User: Which surface of bacterial thioredoxin does this antibody Fv cover?

Target: MSDLIKHATEKTFEAEVLKSELPVLVDYWAPWCGPCKAIAPLLEEASRDYEGRIHVVKVDVQDHPEVAAKFGIRGIPTLMVFKNGEAVATKVGAVNKTQLTGFIDESI

Starting binder: VH: QVQLQQSGPRLVRPSQTLSLTCAISGDSVSDSVTDYSWIRQSPSRGLEWLGRTFINNPWDDDYAVSVKSRITVNPDTSRNQFTLQLNSVTPEDTALYYCARGVYDSGFSAPYFDYWGQGTLVTVSS VL: QSALTQPASVSGSPGQSITISCTGTSSDGFFRVYVSWYQQHPDKAPKVLLYEASKRASGVSSRFSGSKSGNTASLTISGLQAEDQADYHCSSPTRNPLIVFGGGTKLTVL

Predicted complex (target, then binder):
């Protein structure tokens, strides 16, 4: 389990994502979501590979549905890149490593 | 066409381990995320989900809190099957046990169970 | 006791429409989207009818439809036929257990 990945709540989302000095990759997920398990190890790897260039944050939408609603999340997993407090890219559905790294690189 | 075929004993003594096997045929699993669950049914509790496994992926299994201390669901990818082990059974574990395939739709990612085994009535009795 | 509440029984005559409700305790939007419905004839395994509240599984008649509002999902069977006599179960994801089923509804066709 990586200490590099933070789990944001409704209360901490602004500080951990919107006010971050680095770009933030946000993963919207839930425990019952099988496809979310497909990207979890890729996010652990990305948090290490992009250390110092992005932060990786996860939001459990079962526990924090208002965060998901605020950003128009209609399915999971959803990946979203925030830069300077704004969502600049969104990817819906499970991804493989190449798709994940491509998504990050194009967004930062 | 996917088929789930169950096997295992129908009578188990209290304090013993209930062990069931579900063999999967006809499943094309190359590109989709699917999971496989054990679900039991009794008159008093209705349908009760027990746990799941991912046969072709090394991801952690998930178990219902009610049985988490006693249950293991083991995939066997070489035989395209999975098993249920439920330890320390009591008469309250008497139920009709099903295995079921969970499938996911891209963009809406909760499972629904599109194929079920035939059911195995397990009686826990002295 | 299930976290999803269904009526224990409903009845109808051939040709009528009937509705079975499934009421949960969760109010979030993801709960409402993910309800599924299963038909179970005596001595048979459940068979999926609907998923994502209203989408029909492959091969399921258009007589079966679904809707949701708030914490309640509904299964409607129109043009009731004798073979519709069965038990009907709703299901939804939760935090724990990951999947919960309603107590089931017995449909009797008179």
């Amino acid at each position: 389990m990586s200490d590099l990945i933070k789990h944001a709540t409704e209360k901490t989302f602004e500080a951990e994502v919107l006010k971050s000095e680095l770009p933030v990759l946000v993963d919207y997920w839930a425990p019952w979501c099988g496809p979310c398990k497909a990207i979890a190890p890729l996010l652990e790897e990305a948090s290490r590979d992009y250390e110092g260039r992005i932060h990786v944050v996860k939001v459990d939408v079962q526990d924090h549905p208002e965060v998901a609603a605020k950003f128009g999340i209609r399915g999971i997993p959803t990946l979203m890149v925030f830069k300077n407090g704004e969502a600049v890219a969104t990817k819906v559905g499970a991804v493989n490593k190449t798709q994940l790294t491509g998504f990050i690189d194009e967004s930062i | 066409q996917v088929q789930l075929q169950q096997s295992g004993p129908r009578l188990v003594r209290p304090s013993q381990t209930l062990s069931l096997t579900c063999a999967i045929s006809g499943d094309s699993v190359s590109d989709s995320v699917t999971d496989y669950s054990w679900i039991r049914q009794s008159p008093s509790r209705g349908l009760e989900w027990l746990g799941r496994t991912f046969i072709n992926n090394p991801w952690d299994d998930d178990y219902a809190v009610s049985v988490k201390s006693r249950i293991t669901v083991n995939p066997d990818t070489s035989r395209n099957q999975f098993t249920l082990q439920l330890n320390s059974v009591t008469p309250e574990d008497t139920a009709l046990y099903y295995c079921a395939r969970g499938v996911y739709d891209s963009g809406f990612s909760a499972p629904y169970f599109d194929y079920w085994g035939q059911g195995t009535l397990v009686t826990v009795s002295s | 006791q299930s976290a999803l509440t269904q009526p224990a029984s409903v009845s109808g005559s051939p040709g009528q429409s009937i509705t079975i409700s499934c009421t949960g305790t969760s109010s979030d939007g993801f709960f409402r989207v993910y309800v599924s419905w299963y038909q179970q004839h005596p001595d048979k395994a459940p068979k999926v009818l609907l998923y994502e509240a209203s989408k029909r599984a492959s091969g399921v008649s258009s007589r079966f439809s679904g809707s949701k509002s708030g914490n309640t999902a509904s299964l409607t069977i129109s043009g009731l036929q004798a073979e519709d006599q069965a038990d009907y179960h709703c299901s939804s994801p939760t935090r724990n257990p990951l999947i919960v089923f309603g107590g089931g509804t017995k449909l009797t066709v008179l």

Reply: It covers the active-site region, Pro31 to Ala38, and neighbouring patches around Asp60 and Ile76. Binder residues carry HC or LC for heavy or light chain; unprefixed residues are the target's. Numbering is sequential along each chain. All structures and effects here are predicted, and none is measured.

User: Compare each mutant with the parent, the best design so far. Is HC Arg52Gly + Phe108Trp predicted to impair binding?

Reply: Yes, predicted binding is severely impaired. In the parent, HC Arg52 hydrogen-bonds to the Pro31 backbone, and HC Phe108 grazes Arg74. The mutant has no reliable bound model, and neither substitution can be blamed alone.

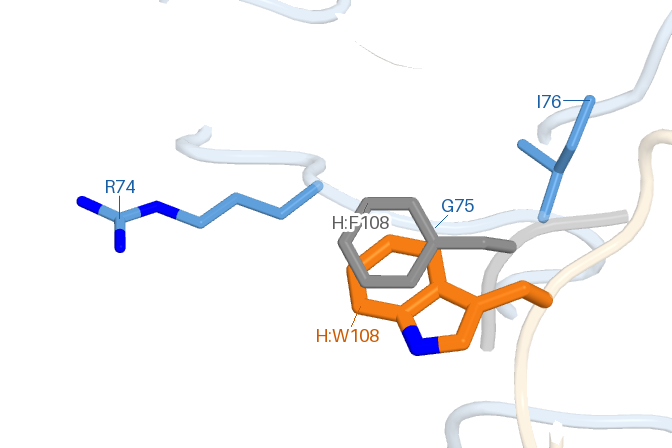
HC Phe108Trp beside Arg74, Gly75 and Ile76, with the old side chain gray, the new orange and target residues blue. The close-ups each come from a single predicted structure, whose polar contacts are dashed; the text counts only contacts that most of the models share.

User: With HC Phe108Glu + Ser109Val, does the modelled binder become less sticky?

Reply: Yes, it is predicted to be far less sticky. HC Ser109 normally nestles against Cys33, Pro35 and Ile76 and hydrogen-bonds to the Ile76 backbone. Losing its hydroxyl or adding charge nearby could hurt, but the mutant's placement is uncertain.

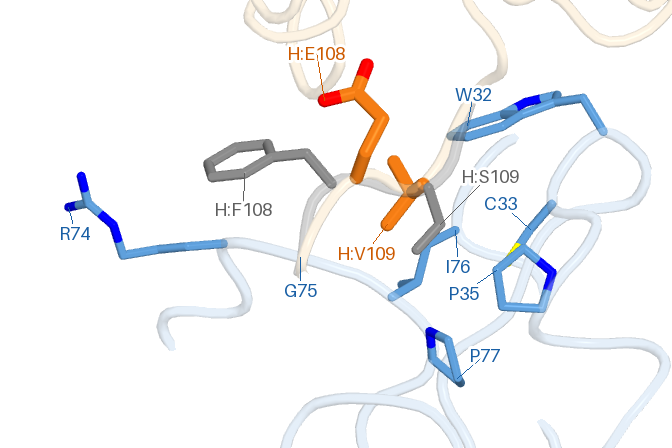
HC Phe108Glu + Ser109Val near Cys33, Pro35, Arg74 and Ile76.

User: Would HC Trp59Asp be expected to bind less well than the parent?

Reply: Yes, weaker binding is predicted. Tryptophan rests against Lys37 and Ala38, whereas aspartate makes no lasting contact. HC Asp60 gains contact with Lys37, but HC Val33 leaves Gly34. A broad ring apparently serves better here than a charge complementary to lysine.

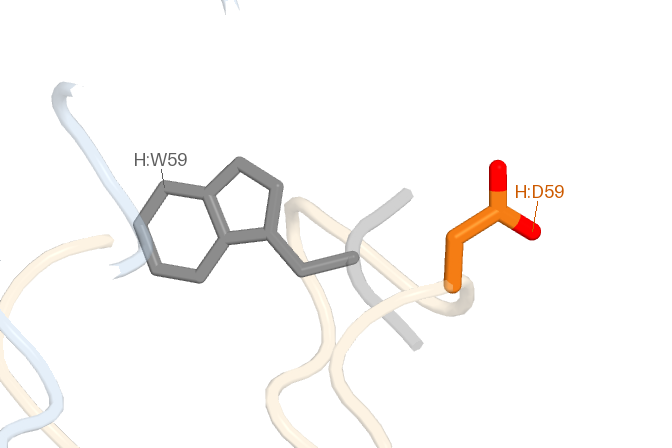
HC Trp59Asp, with the parent superimposed on the mutant's pose.

User: Weaker or stronger in the model: LC Phe31Arg + Tyr34Leu?

Reply: Much stronger, by prediction, and this becomes the parent. LC Arg31 brushes Gln62, where phenylalanine had no steady partner, and LC Leu34 keeps the contact with Trp32. HC Gly107 gains a backbone-to-backbone hydrogen bond with Ile76, while HC Ser109 loses its packing against Ile76 and LC Phe30 leaves Trp32. The loops may settle more favorably, but neither substitution earns separate credit.

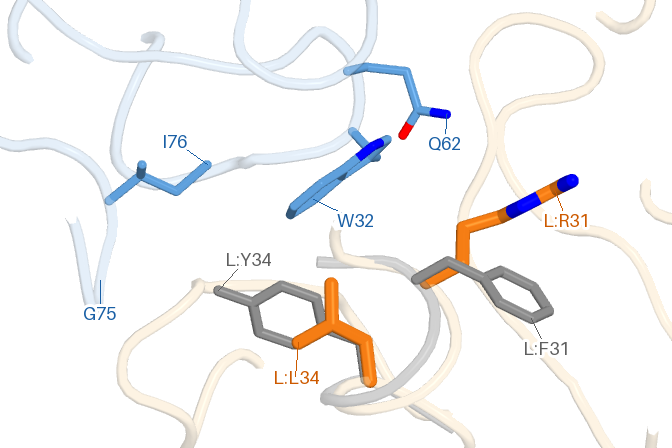
LC Phe31Arg + Tyr34Leu with Trp32, Gln62 and Ile76.

User: Does LC Leu98Lys make the modelled binder stickier?

Reply: No, it is computed to be far less sticky. Leucine lies against Pro31 and Trp32, a nonpolar patch that probably tolerates charge poorly. No trustworthy bound arrangement emerges for lysine.

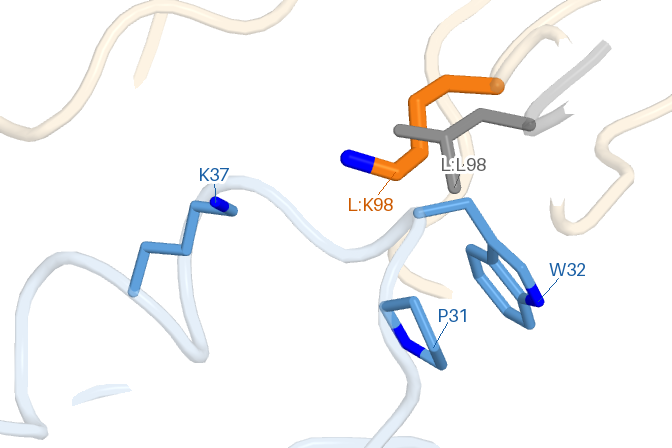
LC Leu98Lys near Pro31, Trp32 and Lys37.

User: Identify the predicted impact of HC Ser109Phe on binding strength.

Reply: Predicted strength falls sharply. The ring touches Pro35, Ile76 and Pro77 but gives up serine's Cys33 contact and hydrogen bond to Ile76. HC Val33 leaves Gly34, and hydrogen bonds from HC Arg52 to Pro31 and HC Asp60 to Lys37 disappear, suggesting that the bulk displaces other loops.

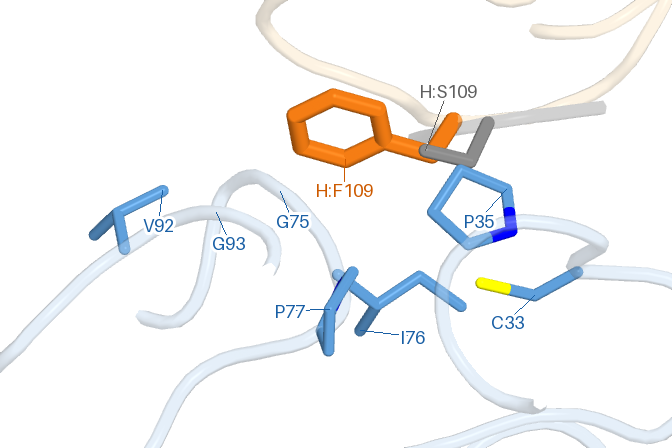
HC Ser109Phe among Cys33, Pro35, Ile76 and Pro77.

User: Is HC Phe54Trp expected to impair binding?

Reply: Yes, a large impairment is predicted. Both rings contact Gly34 and Lys37, but hydrogen bonds from HC Arg52 to Trp32 and HC Gly107 to Ile76 vanish. The larger ring may shift the fit, and renewed packing of HC Ser109 against Ile76 and LC Phe30 against Trp32 apparently cannot compensate.

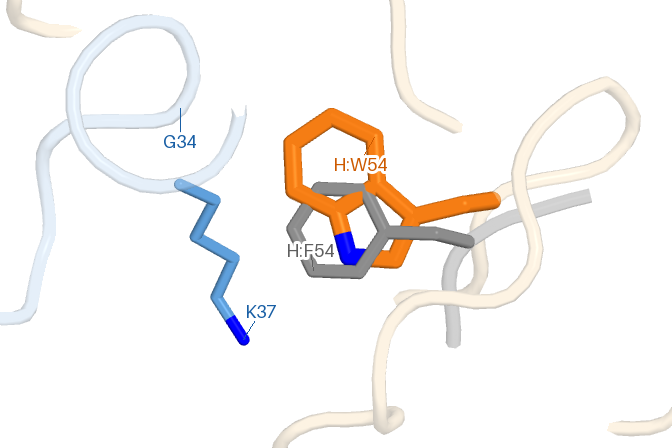
HC Phe54Trp beside Gly34 and Lys37.

User: With HC Ser109Tyr, is the binder predicted to become less sticky?

Reply: Yes, much less sticky in the model. Like phenylalanine, tyrosine meets Pro35, Ile76 and Pro77 without serine's hydrogen bond, and HC Val33 loses Gly34. A hydroxyl on so long a side chain seems no replacement for serine's.

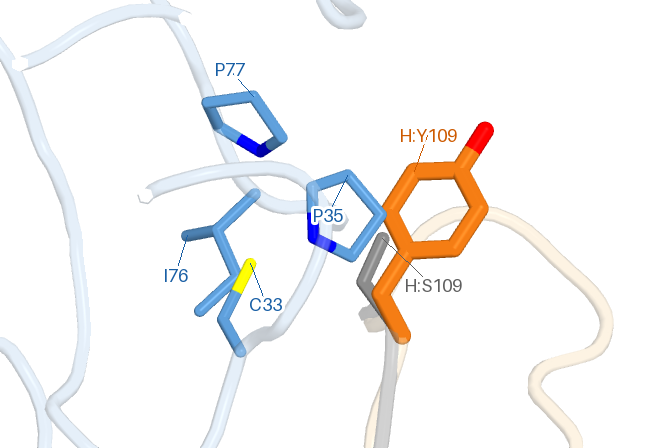
HC Ser109Tyr with Cys33, Pro35, Ile76 and Pro77.

User: Would weaker binding be predicted for LC Arg31Tyr?

Reply: Yes, weaker binding is expected. Arginine's light touch on Gln62 goes, and tyrosine finds no stable partner. A flexible, charged side chain may suit this polar edge, though so faint a contact explains little.

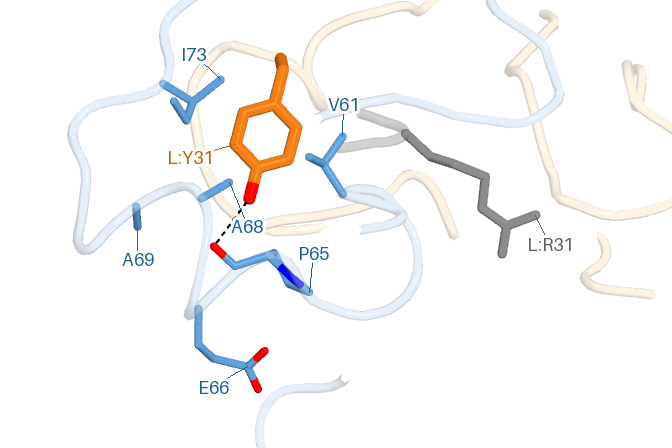
LC Arg31Tyr near Val61, Pro65 and Glu66, with the parent superimposed on the mutant's pose.

User: Predicted weaker or stronger: HC Trp59Met + LC Pro93Trp?

Reply: Far weaker, by prediction. The parent sets HC Trp59 against Lys37 and Ala38, and LC Pro93 against Trp32. One substitution may reduce packing while the other crowds Trp32, but the mutant cannot be placed reliably and their effects cannot be separated.

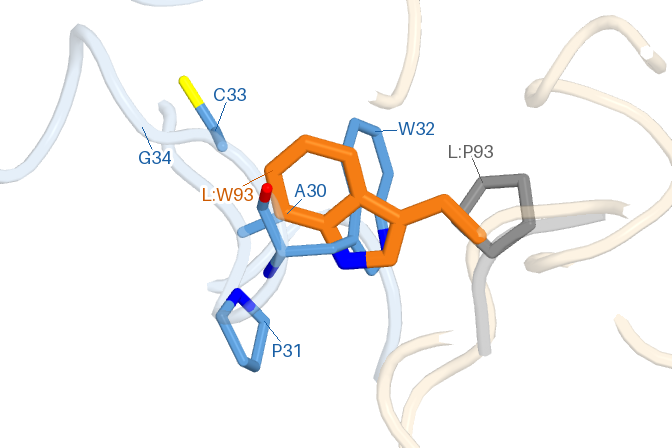
LC Pro93Trp near Pro31, Trp32 and Cys33, with the mutant overlaid on the parent's pose.

User: Does LC Thr94Asp make the modelled binder stickier?

Reply: No, it is predicted to be less sticky. Threonine skims Trp32 and Gln62, while aspartate hydrogen-bonds to Gln62. The contacts do not explain the loss; perhaps stripping water from the charge costs more than the bond returns.

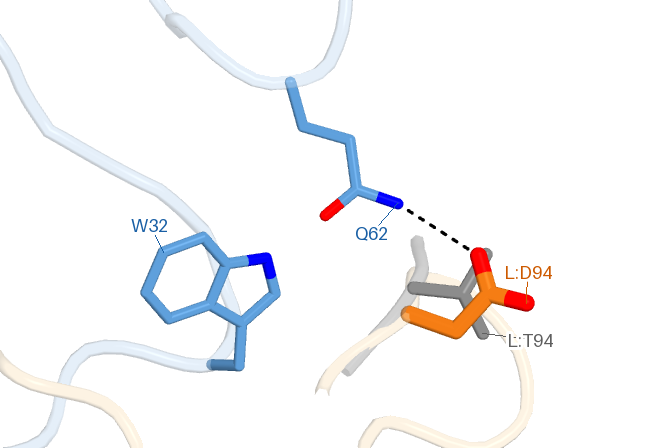
LC Thr94Asp beside Trp32 and Gln62.

User: Identify the computed impact of HC Phe108Trp alone.

Reply: Computed binding strength increases, and this becomes the parent. Phenylalanine covers Arg74 and Gly75; tryptophan also reaches Ile73 and Ile76 and hydrogen-bonds to the Arg74 backbone. LC Phe30 regains Trp32. The larger ring, with its NH donor, seems well suited to this loop. That points to HC Arg52Gly as the liability in the earlier pair, although the parent differs.

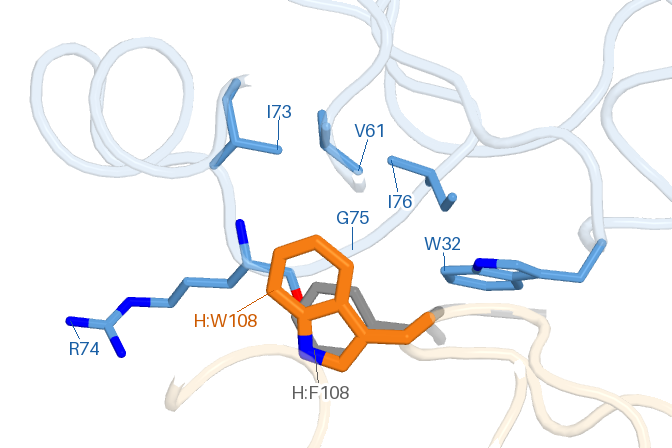
HC Phe108Trp alongside Ile73, Arg74, Gly75 and Ile76.

User: Does HC Ser109Trp impair predicted binding?

Reply: Yes, modelled binding is greatly impaired. Tryptophan retains the Cys33 and Pro35 contacts and even a hydrogen bond to Ile76. Yet HC Val33 loses Gly34, and the bonds from HC Arg52 to Pro31 and HC Asp60 to Lys37 break. Bulk therefore seems a better explanation for all three aromatics here than the Ile76 bond alone.

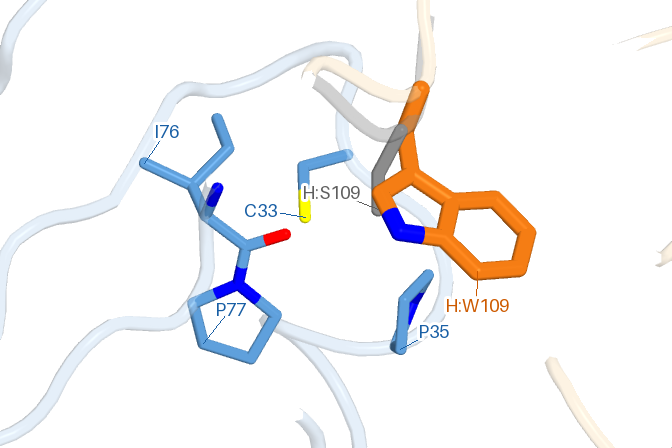
HC Ser109Trp among Cys33, Pro35, Ile76 and Pro77.

User: With HC Tyr104Asp + Gly107Tyr, does the modelled binder become less sticky?

Reply: Yes, far less sticky, by prediction. HC Asp104 keeps Pro35 but loses Gly34, while HC Tyr107 preserves the backbone bond to Ile76. Reduced aromatic cover or the loss of glycine's flexibility could be responsible.

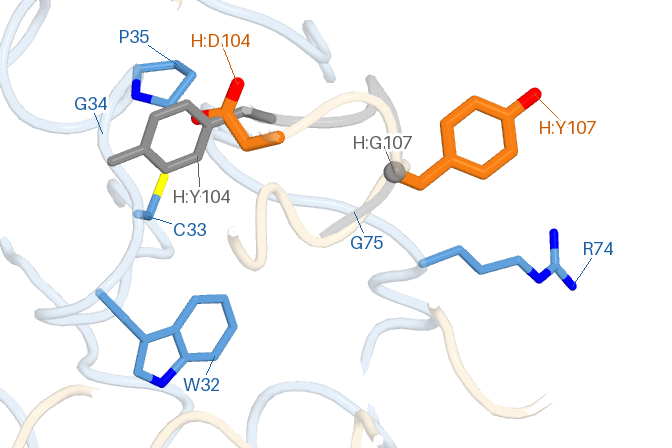
HC Tyr104Asp + Gly107Tyr near Gly34, Pro35, Arg74 and Gly75.

User: Would LC Arg95Ser be expected to bind less well than the parent?

Reply: No, comparable binding is predicted, and the parent stays. Salt bridges to the target's Asp60 and Asp63 give way to a hydrogen bond with Asp63. The bridges may add little overall, as often happens where water competes.

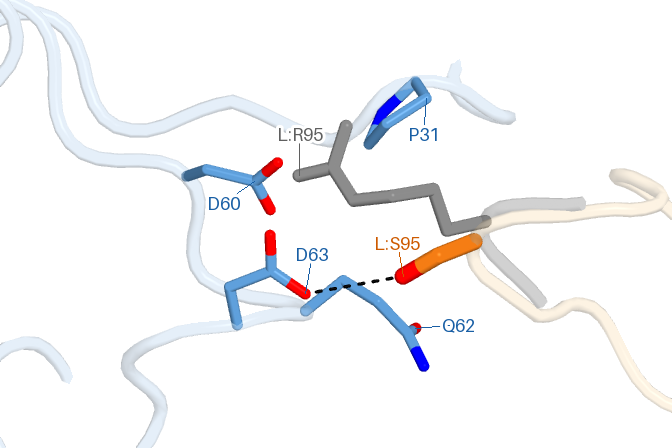
LC Arg95Ser with the target's Asp60, Gln62 and Asp63.

User: Weaker or stronger in the model: LC Ser54Thr?

Reply: Neither; predicted binding is about the same, so the parent stays. Neither residue holds a contact with the target, which probably explains the indifference.

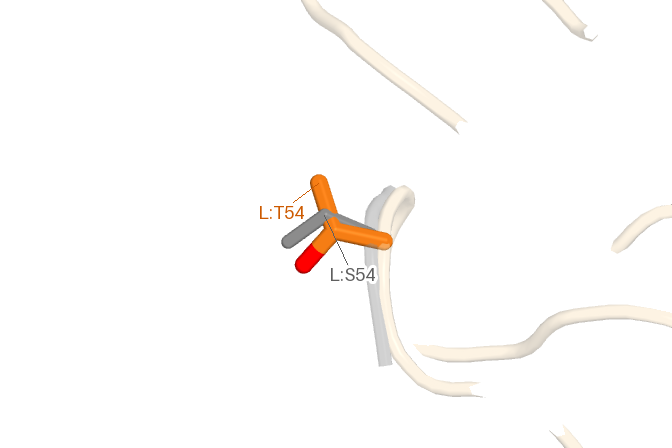
A close-up of LC Ser54Thr.

User: Is LC Pro93Asp expected to make the binder stickier?

Reply: No, it is expected to be much less sticky. Proline lies against Trp32, and the mutant has no dependable bound model. Aspartate likely sacrifices both loop rigidity and a compact nonpolar surface, as tryptophan may in the earlier pair.

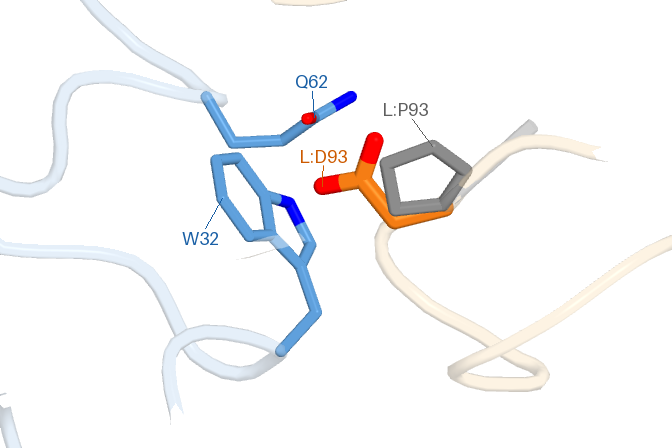
LC Pro93Asp near Trp32 and Gln62, with the mutant overlaid on the parent's pose.

User: Which design comes out best overall?

Reply: The one carrying HC Phe108Trp + LC Phe31Arg + LC Tyr34Leu. It is predicted to bind far better than the start, with a confidently modelled interface.

Its sequence: VH: QVQLQQSGPRLVRPSQTLSLTCAISGDSVSDSVTDYSWIRQSPSRGLEWLGRTFINNPWDDDYAVSVKSRITVNPDTSRNQFTLQLNSVTPEDTALYYCARGVYDSGWSAPYFDYWGQGTLVTVSS VL: QSALTQPASVSGSPGQSITISCTGTSSDGFRRVLVSWYQQHPDKAPKVLLYEASKRASGVSSRFSGSKSGNTASLTISGLQAEDQADYHCSSPTRNPLIVFGGGTKLTVL

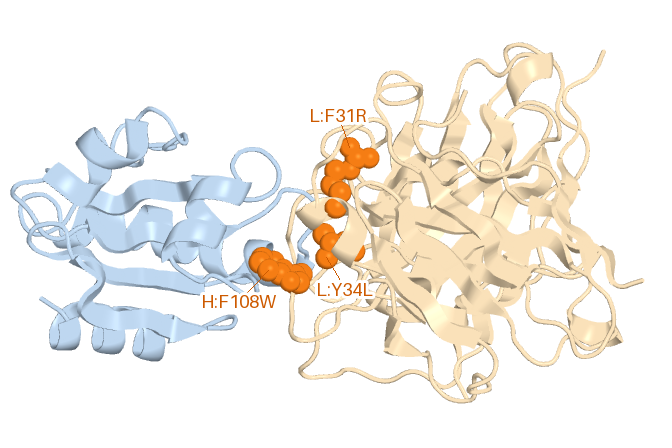
The whole final complex, with the target pale blue, the binder pale orange and side chains that differ from the start as orange spheres.

User: What does this target want from a binder?

Reply: The predictions favor nonpolar cover around Pro31 and Trp32, together with hydrogen bonds to the target's backbone. LC Phe30, LC Leu34, LC Pro93 and LC Leu98 surround Trp32, while HC Arg52 bonds to the backbone there. Along Ile73 to Ile76, they favor a large tryptophan at HC 108, flanked by small HC Gly107 and HC Ser109. Over Gly34 to Ala38, they favor keeping the rings of HC Phe54 and HC Trp59 and, less certainly, HC Tyr104. Near Gln62, arginine is preferred to tyrosine at LC 31, whereas the LC Arg95 salt bridges appear dispensable.

The predictions argue against aromatics at HC 109, a larger ring at HC 54, aspartate at HC 59, and new charges beside Trp32 at LC 93, 94 or 98. Added bulk appears useful only where it leaves the surrounding contacts in place.